The target is an ESAT-6-like protein from Bacillales: MAQHIDAKPEELRGSADRYMKASENTESVIGDLDTEKGFLLDSWKGAAQEAFVSQYEELRPSFVQMKELAAQISEQLRQSANAIEENDANIASRIRG

The starting design is an 83-residue minibinder: EEEEEELEEFVEEEEEEDVDDRTARLVDRLKENLAEYKGTKDEEKDAEKEGDDILAKFLKAQKRFILIMMKFVKKLLKIYRSQ

Co-folded model of the target and the binder:
């Protein structure tokens, strides 16, 4: 939208870092829960354990989608910051020149 | 929010229990997620105040997602404690 035309590259990169950190944290928790699921499947069988595993497997694709979306948004923000810097440099060169 | 307060109380109770390395790792994970939830909530407010609706929507979704992840970690800790 027009409200982003004056956005500074540093602000966009700060937002990109926030999205990437969220993606990395989600990936780390998915890994931990995958490990605990494996432990429960190998070590113990019971109704509570099976309920946890079933609920986790149902939601895991959504966790993965959010991880991937956050990483994609981070990359798009970073590319926008790079484009703004390139345009600003071109404008400054034309003024000097 | 009531869920944030409930998770804070749960983390404090779990920190007082000195159990095996596995549950300690999950408690540390929950603490990190709670800190990120709070930071994301603050960033969401800033984005709303600045009128950046796209960023505010993503931060709101991320905040909800972090909360869901914390609830799963909490359930897993409860399973280990009742073992």
């Amino acid at each position: 939208m027009a409200q982003h035309i004056d956005a500074k590259p540093e602000e966009l990169r700060g937002s990109a870092d926030r999205y990437m950190k969220a993606s990395e944290n989600t990936e780390s928790v998915i890994g931990d829960l995958d490990t605990e699921k494996g432990f429960l499947l190998d070590s113990w069988k019971g109704a509570a354990q099976e309920a946890f595993v079933s609920q986790y497997e149902e939601l895991r694709p959504s966790f993965v989608q959010m991880k991937e979306l956050a990483a994609q948004i981070s990359e798009q923000l970073r590319q926008s910051a790079n484009a703004i810097e390139e345009n600003d440099a071109n404008i400054a060169s034309r003024i000097r020149g | 929010e009531e869920e944030e307060e409930e998770l804070e109380e749960f983390v404090e109770e779990e920190e007082e229990e000195d159990v095996d390395d596995r549950t300690a790792r999950l408690v540390d994970r929950l603490k990190e997620n709670l800190a990120e939830y709070k930071g994301t909530k603050d960033e969401e407010k800033d984005a709303e105040k600045e009128g950046d609706d796209i960023l505010a929507k993503f931060l709101k979704a991320q905040k909800r997602f972090i909360l869901i992840m914390m609830k799963f970690v909490k359930k897993l800790l409860k399973i280990y404690r009742s073992q």

The site is a largely helical face of the target. The binder's second helix runs along charged and polar target residues, including Arg18, Asn25 and Glu36. Its third helix lies on a more hydrophobic strip that includes target Tyr19, Leu40, Phe52, Phe63 and Met66. All structures and binding changes described here come from computation, with nothing measured at the bench. Each design makes swaps in the binder and is compared with the incumbent, the best design so far.

K75R+L76M+Y80F is predicted to bind more weakly than the starting design. In the original binder, Lys75 hydrogen-bonds to target Gln55, Leu76 rests on target Glu36, Leu40 and Phe52, and Tyr80 hydrogen-bonds to that same glutamate. Phenylalanine lacks the hydroxyl for this bond, but the variant has no reliable pose, and no single swap can be blamed.

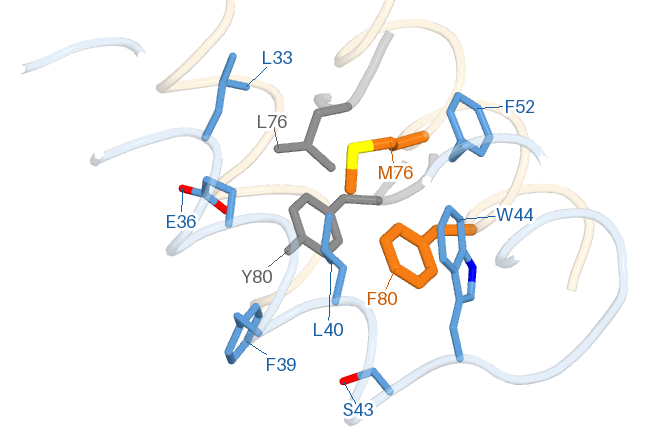
L76M and Y80F near target Glu36, Phe39, Leu40 and Phe52, with old side chains in gray, new ones in orange and target residues in blue. The close-ups each come from a single predicted structure, whose polar contacts are dashed; the text counts only contacts that most of the models share.

With E36F+F72L, predicted affinity increases, and this design becomes the incumbent. In the second helix, Phe36 gives up the glutamate's hydrogen bond to target Asn25 but still packs against it. In the third, Leu72 keeps target Gln55, Leu59 and Phe63 while letting go of Phe52 and Tyr56. Leucine may fit this hydrophobic patch more easily than a rigid ring, though either swap could supply the gain.

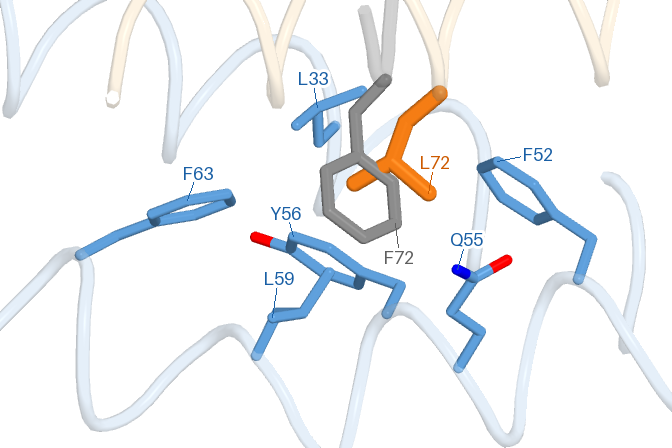
F72L among target Phe52, Gln55, Tyr56, Leu59 and Phe63.

Y80H sends computed binding sharply down. Binder Tyr80 lies on target Phe39 and Leu40 while its hydroxyl reaches Glu36. The shorter histidine probably cannot do both jobs, although the model cannot place this variant with confidence.

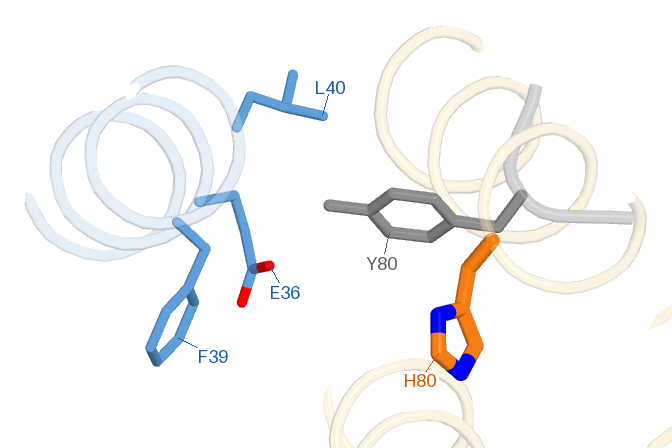
Y80H beside target Glu36, Phe39 and Leu40.

G51Q+Y80W is strongly disfavored by the calculation. Binder Gly51 sits in a loop with no lasting target contact, while tryptophan at 80 replaces the hydroxyl serving target Glu36 with a bulkier ring system. No dependable pose emerges, so the cost could lie in that fit or in the loop's flexibility.

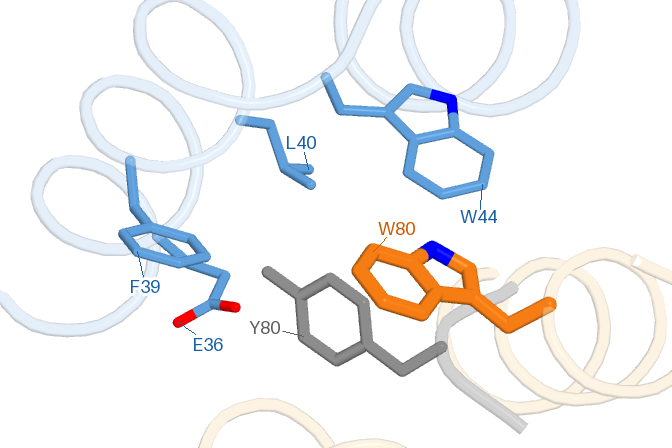
Y80W with target Glu36, Phe39, Leu40 and Trp44.

R22V+Y80K underperforms by a wide margin in silico. It alters two binder partners of target Glu36: Arg22, which forms a salt bridge, and Tyr80. Valine cannot replace the arginine's charge. Lysine could in principle pair with the glutamate, but the pose is too uncertain to tell.

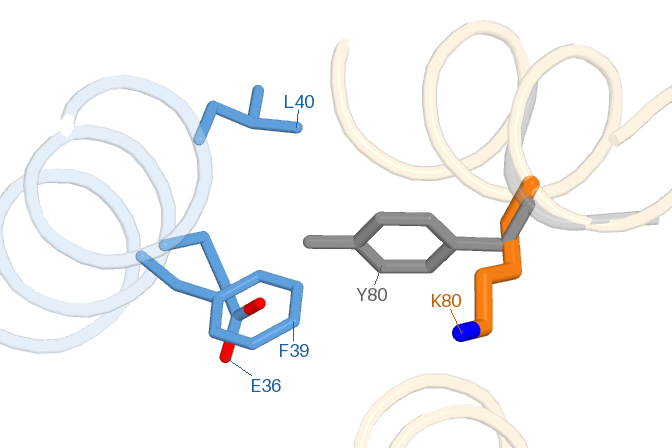
Y80K laid onto the earlier design's pose, near target Glu36, Phe39 and Leu40.

Predicted affinity decreases with F58Y+M69D+L76A, and the binder shifts on the target. Tyr58 gains hydrogen bonds to target Thr26 and the Met66 backbone but leaves Tyr19 and Ile73. Asp69 abandons the methionine's packing on target Thr26, Val29 and Phe63 and lands near Asp32, a like charge. Ala76 touches target Trp44 instead of Glu36 and Phe52. Repulsion and lost hydrophobic packing plausibly outweigh the new bonds.

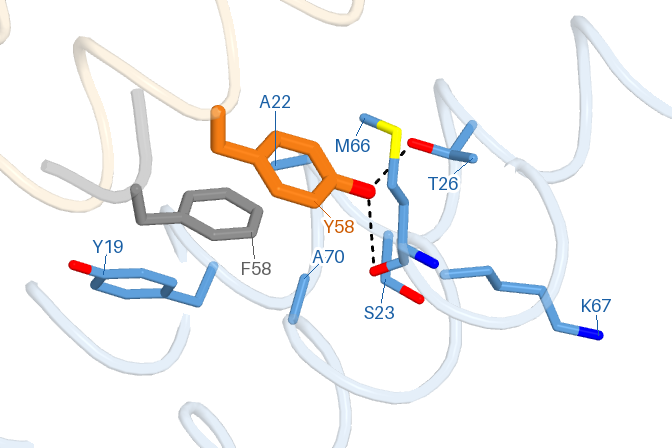
F58Y among target Tyr19, Ala22, Thr26, Met66 and Ala70.

G39Q is predicted to bind much more tightly and takes over as the incumbent. Neither glycine nor glutamine holds a steady target contact here, so the effect appears indirect. Nearby, binder Phe36 now packs on target Arg18, and binder Thr40 and Gln62 hydrogen-bond to it. Glycine tends to destabilize helices, so replacing it may steady the second helix against the target.

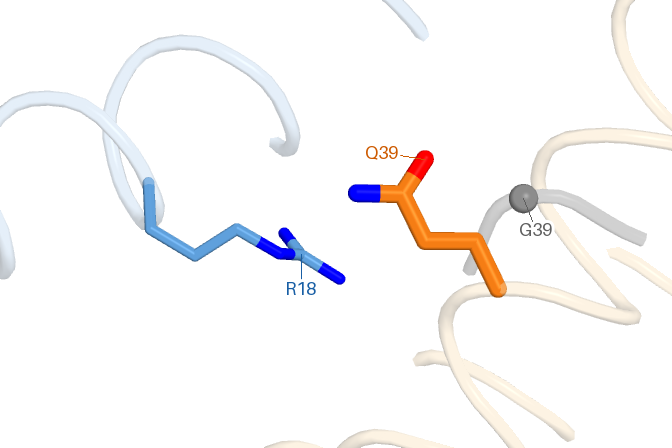
G39Q and target Arg18.

R29K leaves predicted affinity essentially unchanged, so the incumbent stays. Lysine preserves the arginine's salt bridge with target Asp32 and trades packing on Ser28 and Val29 for a hydrogen bond to Ser28. Either positive side chain seems adequate.

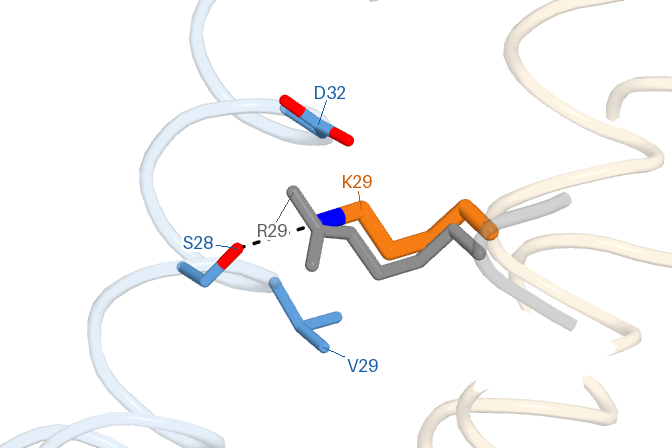
R29K next to target Ser28, Val29 and Asp32.

Computed binding drops steeply with R22W+F36S. Tryptophan cannot form binder Arg22's salt bridge to target Glu36, and serine is too small to cover target Arg18, Lys21, Ala22 and Asn25 as binder Phe36 does. Either loss could matter, and there is no trustworthy pose to inspect.

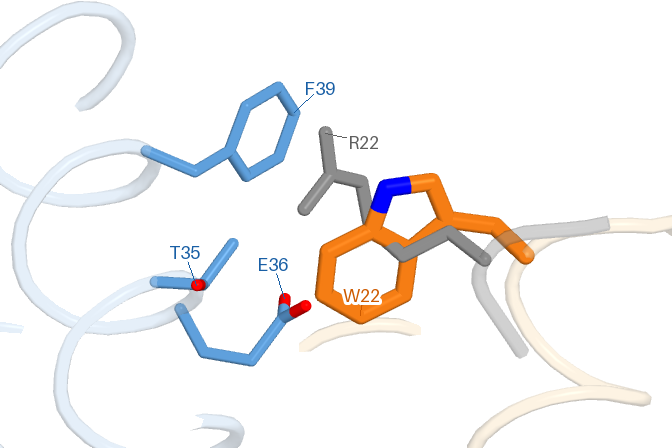
R22W laid onto the earlier design's pose, beside target Thr35, Glu36 and Phe39.

R29K+I68S underperforms in silico. Lys29 again pairs with target Asp32, and since that swap alone is neutral, suspicion falls on the third helix's I68S. Serine still touches target Phe63 but offers the ring little hydrophobic surface. The binder's contacts with target Arg18 through Phe36, Thr40 and Gln62 also disappear.

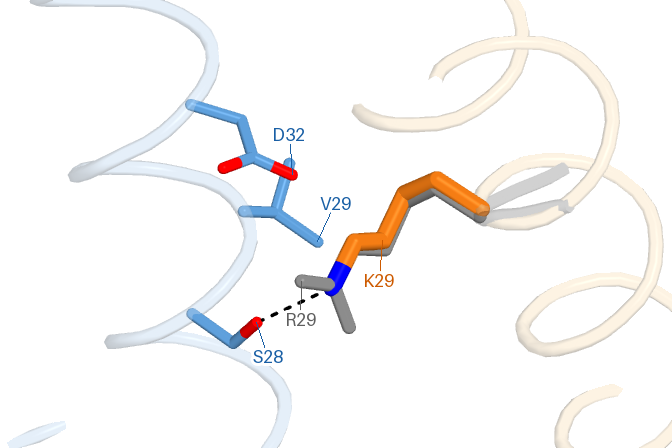
R29K with target Ser28, Val29 and Asp32.

R25F+R29K+F36N is predicted to bind far more weakly. Binder position 25 only grazes the target before and after, Lys29 now merely brushes target Asp32, and Asn36 loses the phenylalanine's patch around target Asn25. The pose shifts, and binder Arg22 loses its salt bridge to target Glu36. The second helix seems to have lost its grip, though the roles of R25F and F36N cannot be separated.

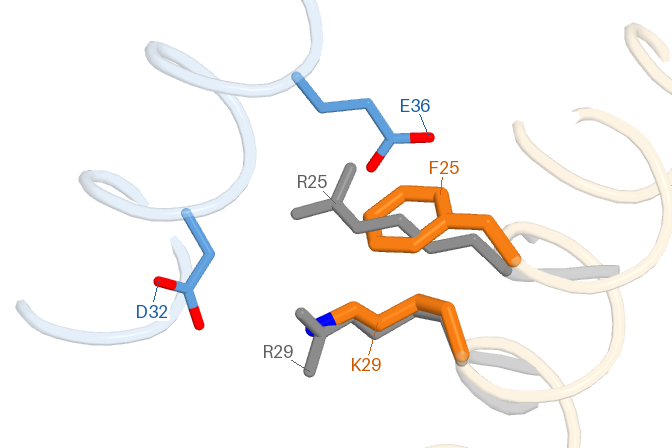
R29K and R25F near target Asp32 and Glu36, with the old binder laid onto the new pose.

K78E makes no real difference to computed binding and is not kept. Neither side chain engages the target from this spot on the third helix, which probably explains why a charge reversal is tolerated.

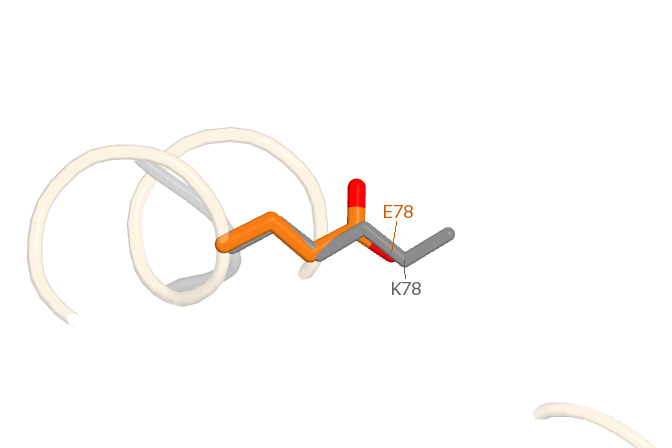
K78E, with no target residue close enough to be drawn.

Q62Y+F65T+L76V outperforms the incumbent in silico and replaces it. Tyr62 gives up the glutamine's hydrogen bond to target Arg18 for one to Asn25, keeps Ala22 and adds packing on Met66. The smaller Thr65 retains target Phe63 and Met66, while Val76 keeps target Glu36 and Phe52 and adds Leu40. Binder Leu72, Val73 and Ile79 also gain packing. Smaller side chains may let the third helix settle closer, but the credit belongs to the set.

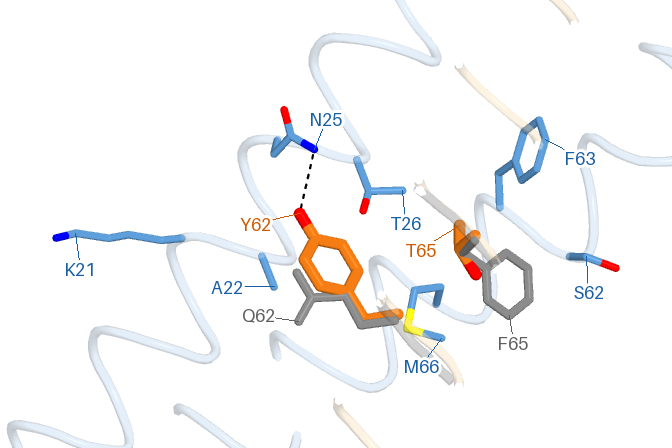
Q62Y and F65T among target Ala22, Asn25, Phe63 and Met66.

The calculation heavily disfavors R22M+M69L. Methionine at 22 removes the charge that pairs with target Glu36, while leucine at 69 puts a branched side chain against target Thr26, Val29 and Phe63. The lost salt bridge is a plausible cause, but the binder's placement is unresolved.

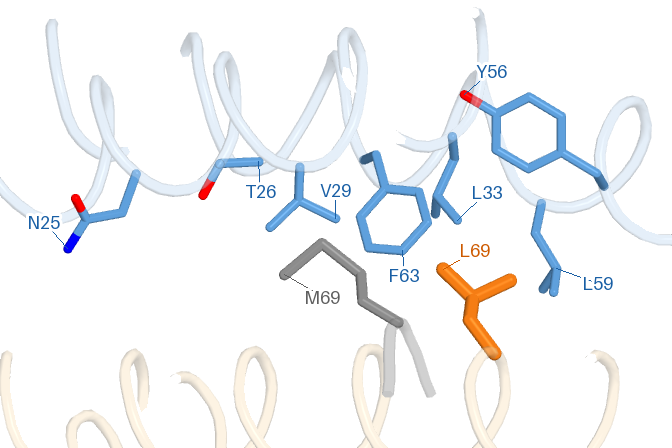
M69L near target Thr26, Val29 and Phe63.

For Y62F+Y80F, predicted affinity decreases greatly. Both rings remain, but the hydroxyls that bond to target Asn25 and Glu36 are gone. This suggests that at least one hydroxyl matters, although no credible pose is available to show which.

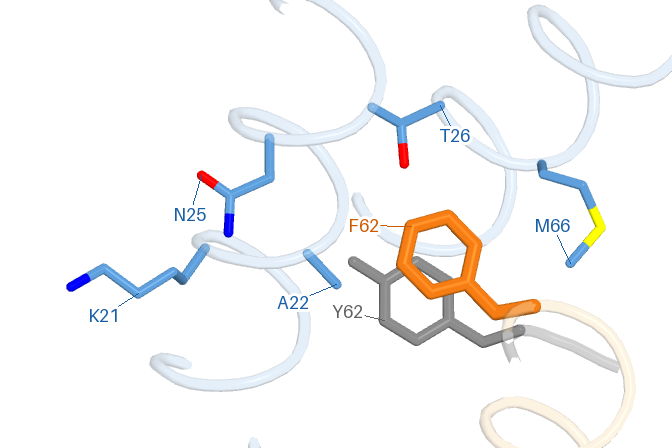
Y62F beside target Ala22, Asn25, Thr26 and Met66.

R22Y takes computed binding far down. Tyrosine still packs on target Glu36 and hydrogen-bonds to it, but the salt bridge and the contact with target Phe39 vanish, and binder Tyr80 loses its own bond to the glutamate. This lone swap suggests that a neutral hydrogen bond is a poor substitute for arginine's charge.

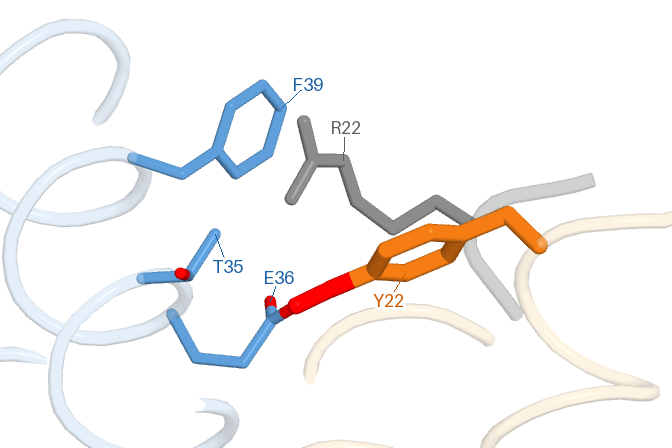
R22Y with target Thr35, Glu36 and Phe39.

F58L+Y80F is predicted to bind much more weakly. Binder Phe58 spans target Tyr19, Ala22, Met66, Leu69, Ala70 and Ile73, a broad pocket that leucine may underfill. Position 80 again loses its hydroxyl. Neither explanation can be checked, since the model settles on no clear pose.

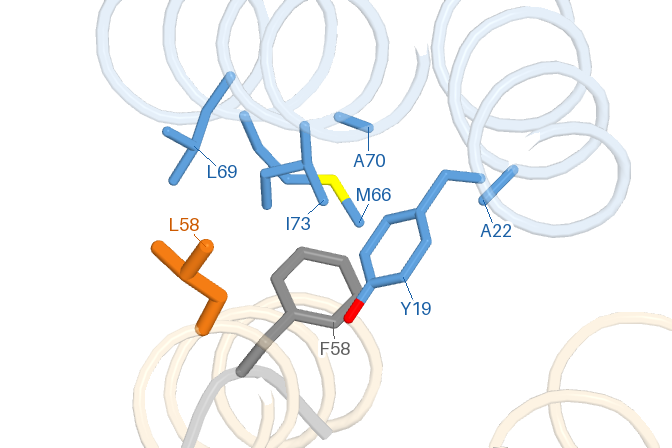
F58L among target Tyr19, Ala22, Met66, Leu69, Ala70 and Ile73.

Y80R is on a par with the incumbent in silico and is not adopted. Arginine loses the tyrosine's packing on target Phe39, Leu40 and Trp44 but forms a salt bridge with Glu36. The charge pair apparently compensates, implying that reaching the glutamate matters more than having a ring.

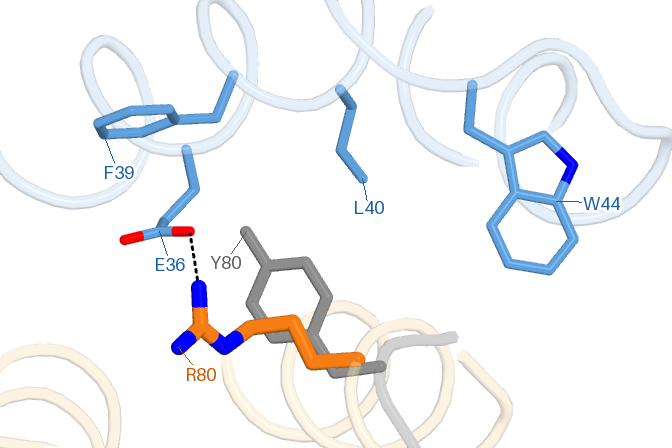
Y80R near target Glu36, Phe39, Leu40 and Trp44.

With L55K+M69S, computed binding holds level, and the incumbent remains. Lys55 leaves the leucine's contact with target Tyr19 and approaches the like-charged Arg18. Ser69 keeps target Val29 and Phe63 but loses Thr26. The contacts do not explain why these changes cost so little.

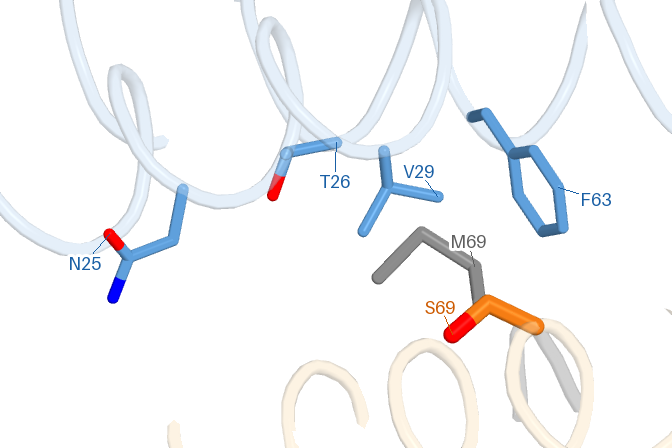
M69S beside target Asn25, Thr26, Val29 and Phe63.

The best design overall carries E36F+G39Q+Q62Y+F65T+F72L+L76V. It has a confidently modelled interface and is predicted to bind far more tightly than the start: EEEEEELEEFVEEEEEEDVDDRTARLVDRLKENLAFYKQTKDEEKDAEKEGDDILAKFLKAYKRTILIMMKLVKKVLKIYRSQ

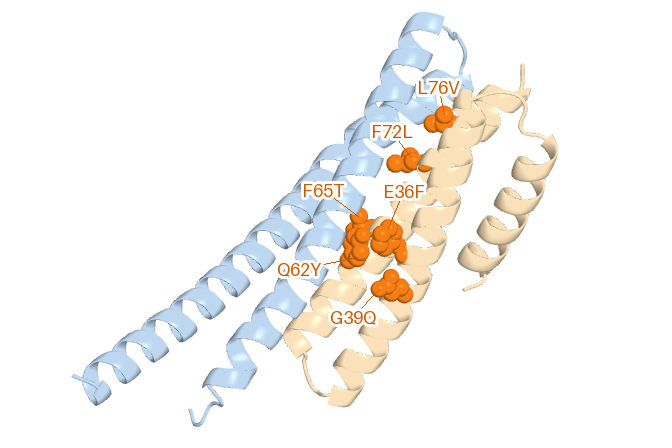
The whole final complex, with the target in pale blue, the binder in pale orange and side chains that differ from the start as orange spheres.

The predictions favor a binder that engages target Glu36 from both helices, with arginine at 22 and a long hydrogen-bond donor, tyrosine or arginine, at 80. Arginine or lysine at binder 29 suits target Asp32. In the second helix, glutamine at 39 is clearly preferred to glycine, and the favored designs carry phenylalanine at 36 against target Asn25.

Along the third helix, the calculation favors Phe58 in the pocket by target Tyr19, Tyr62 reaching target Asn25, and a hydrophobic residue at 68 against target Phe63. Modest side chains at binder 65, 72 and 76 do well, though this evidence comes from combined swaps. Binder 78 tolerates a charge reversal, and 55 and 69 tolerate lysine and serine together. The predictions argue against neutral residues at 22 and histidine at 80. Less directly, they also discourage phenylalanine at 80, small polar residues at 36 or 68, and a negative charge at 69 near target Asp32.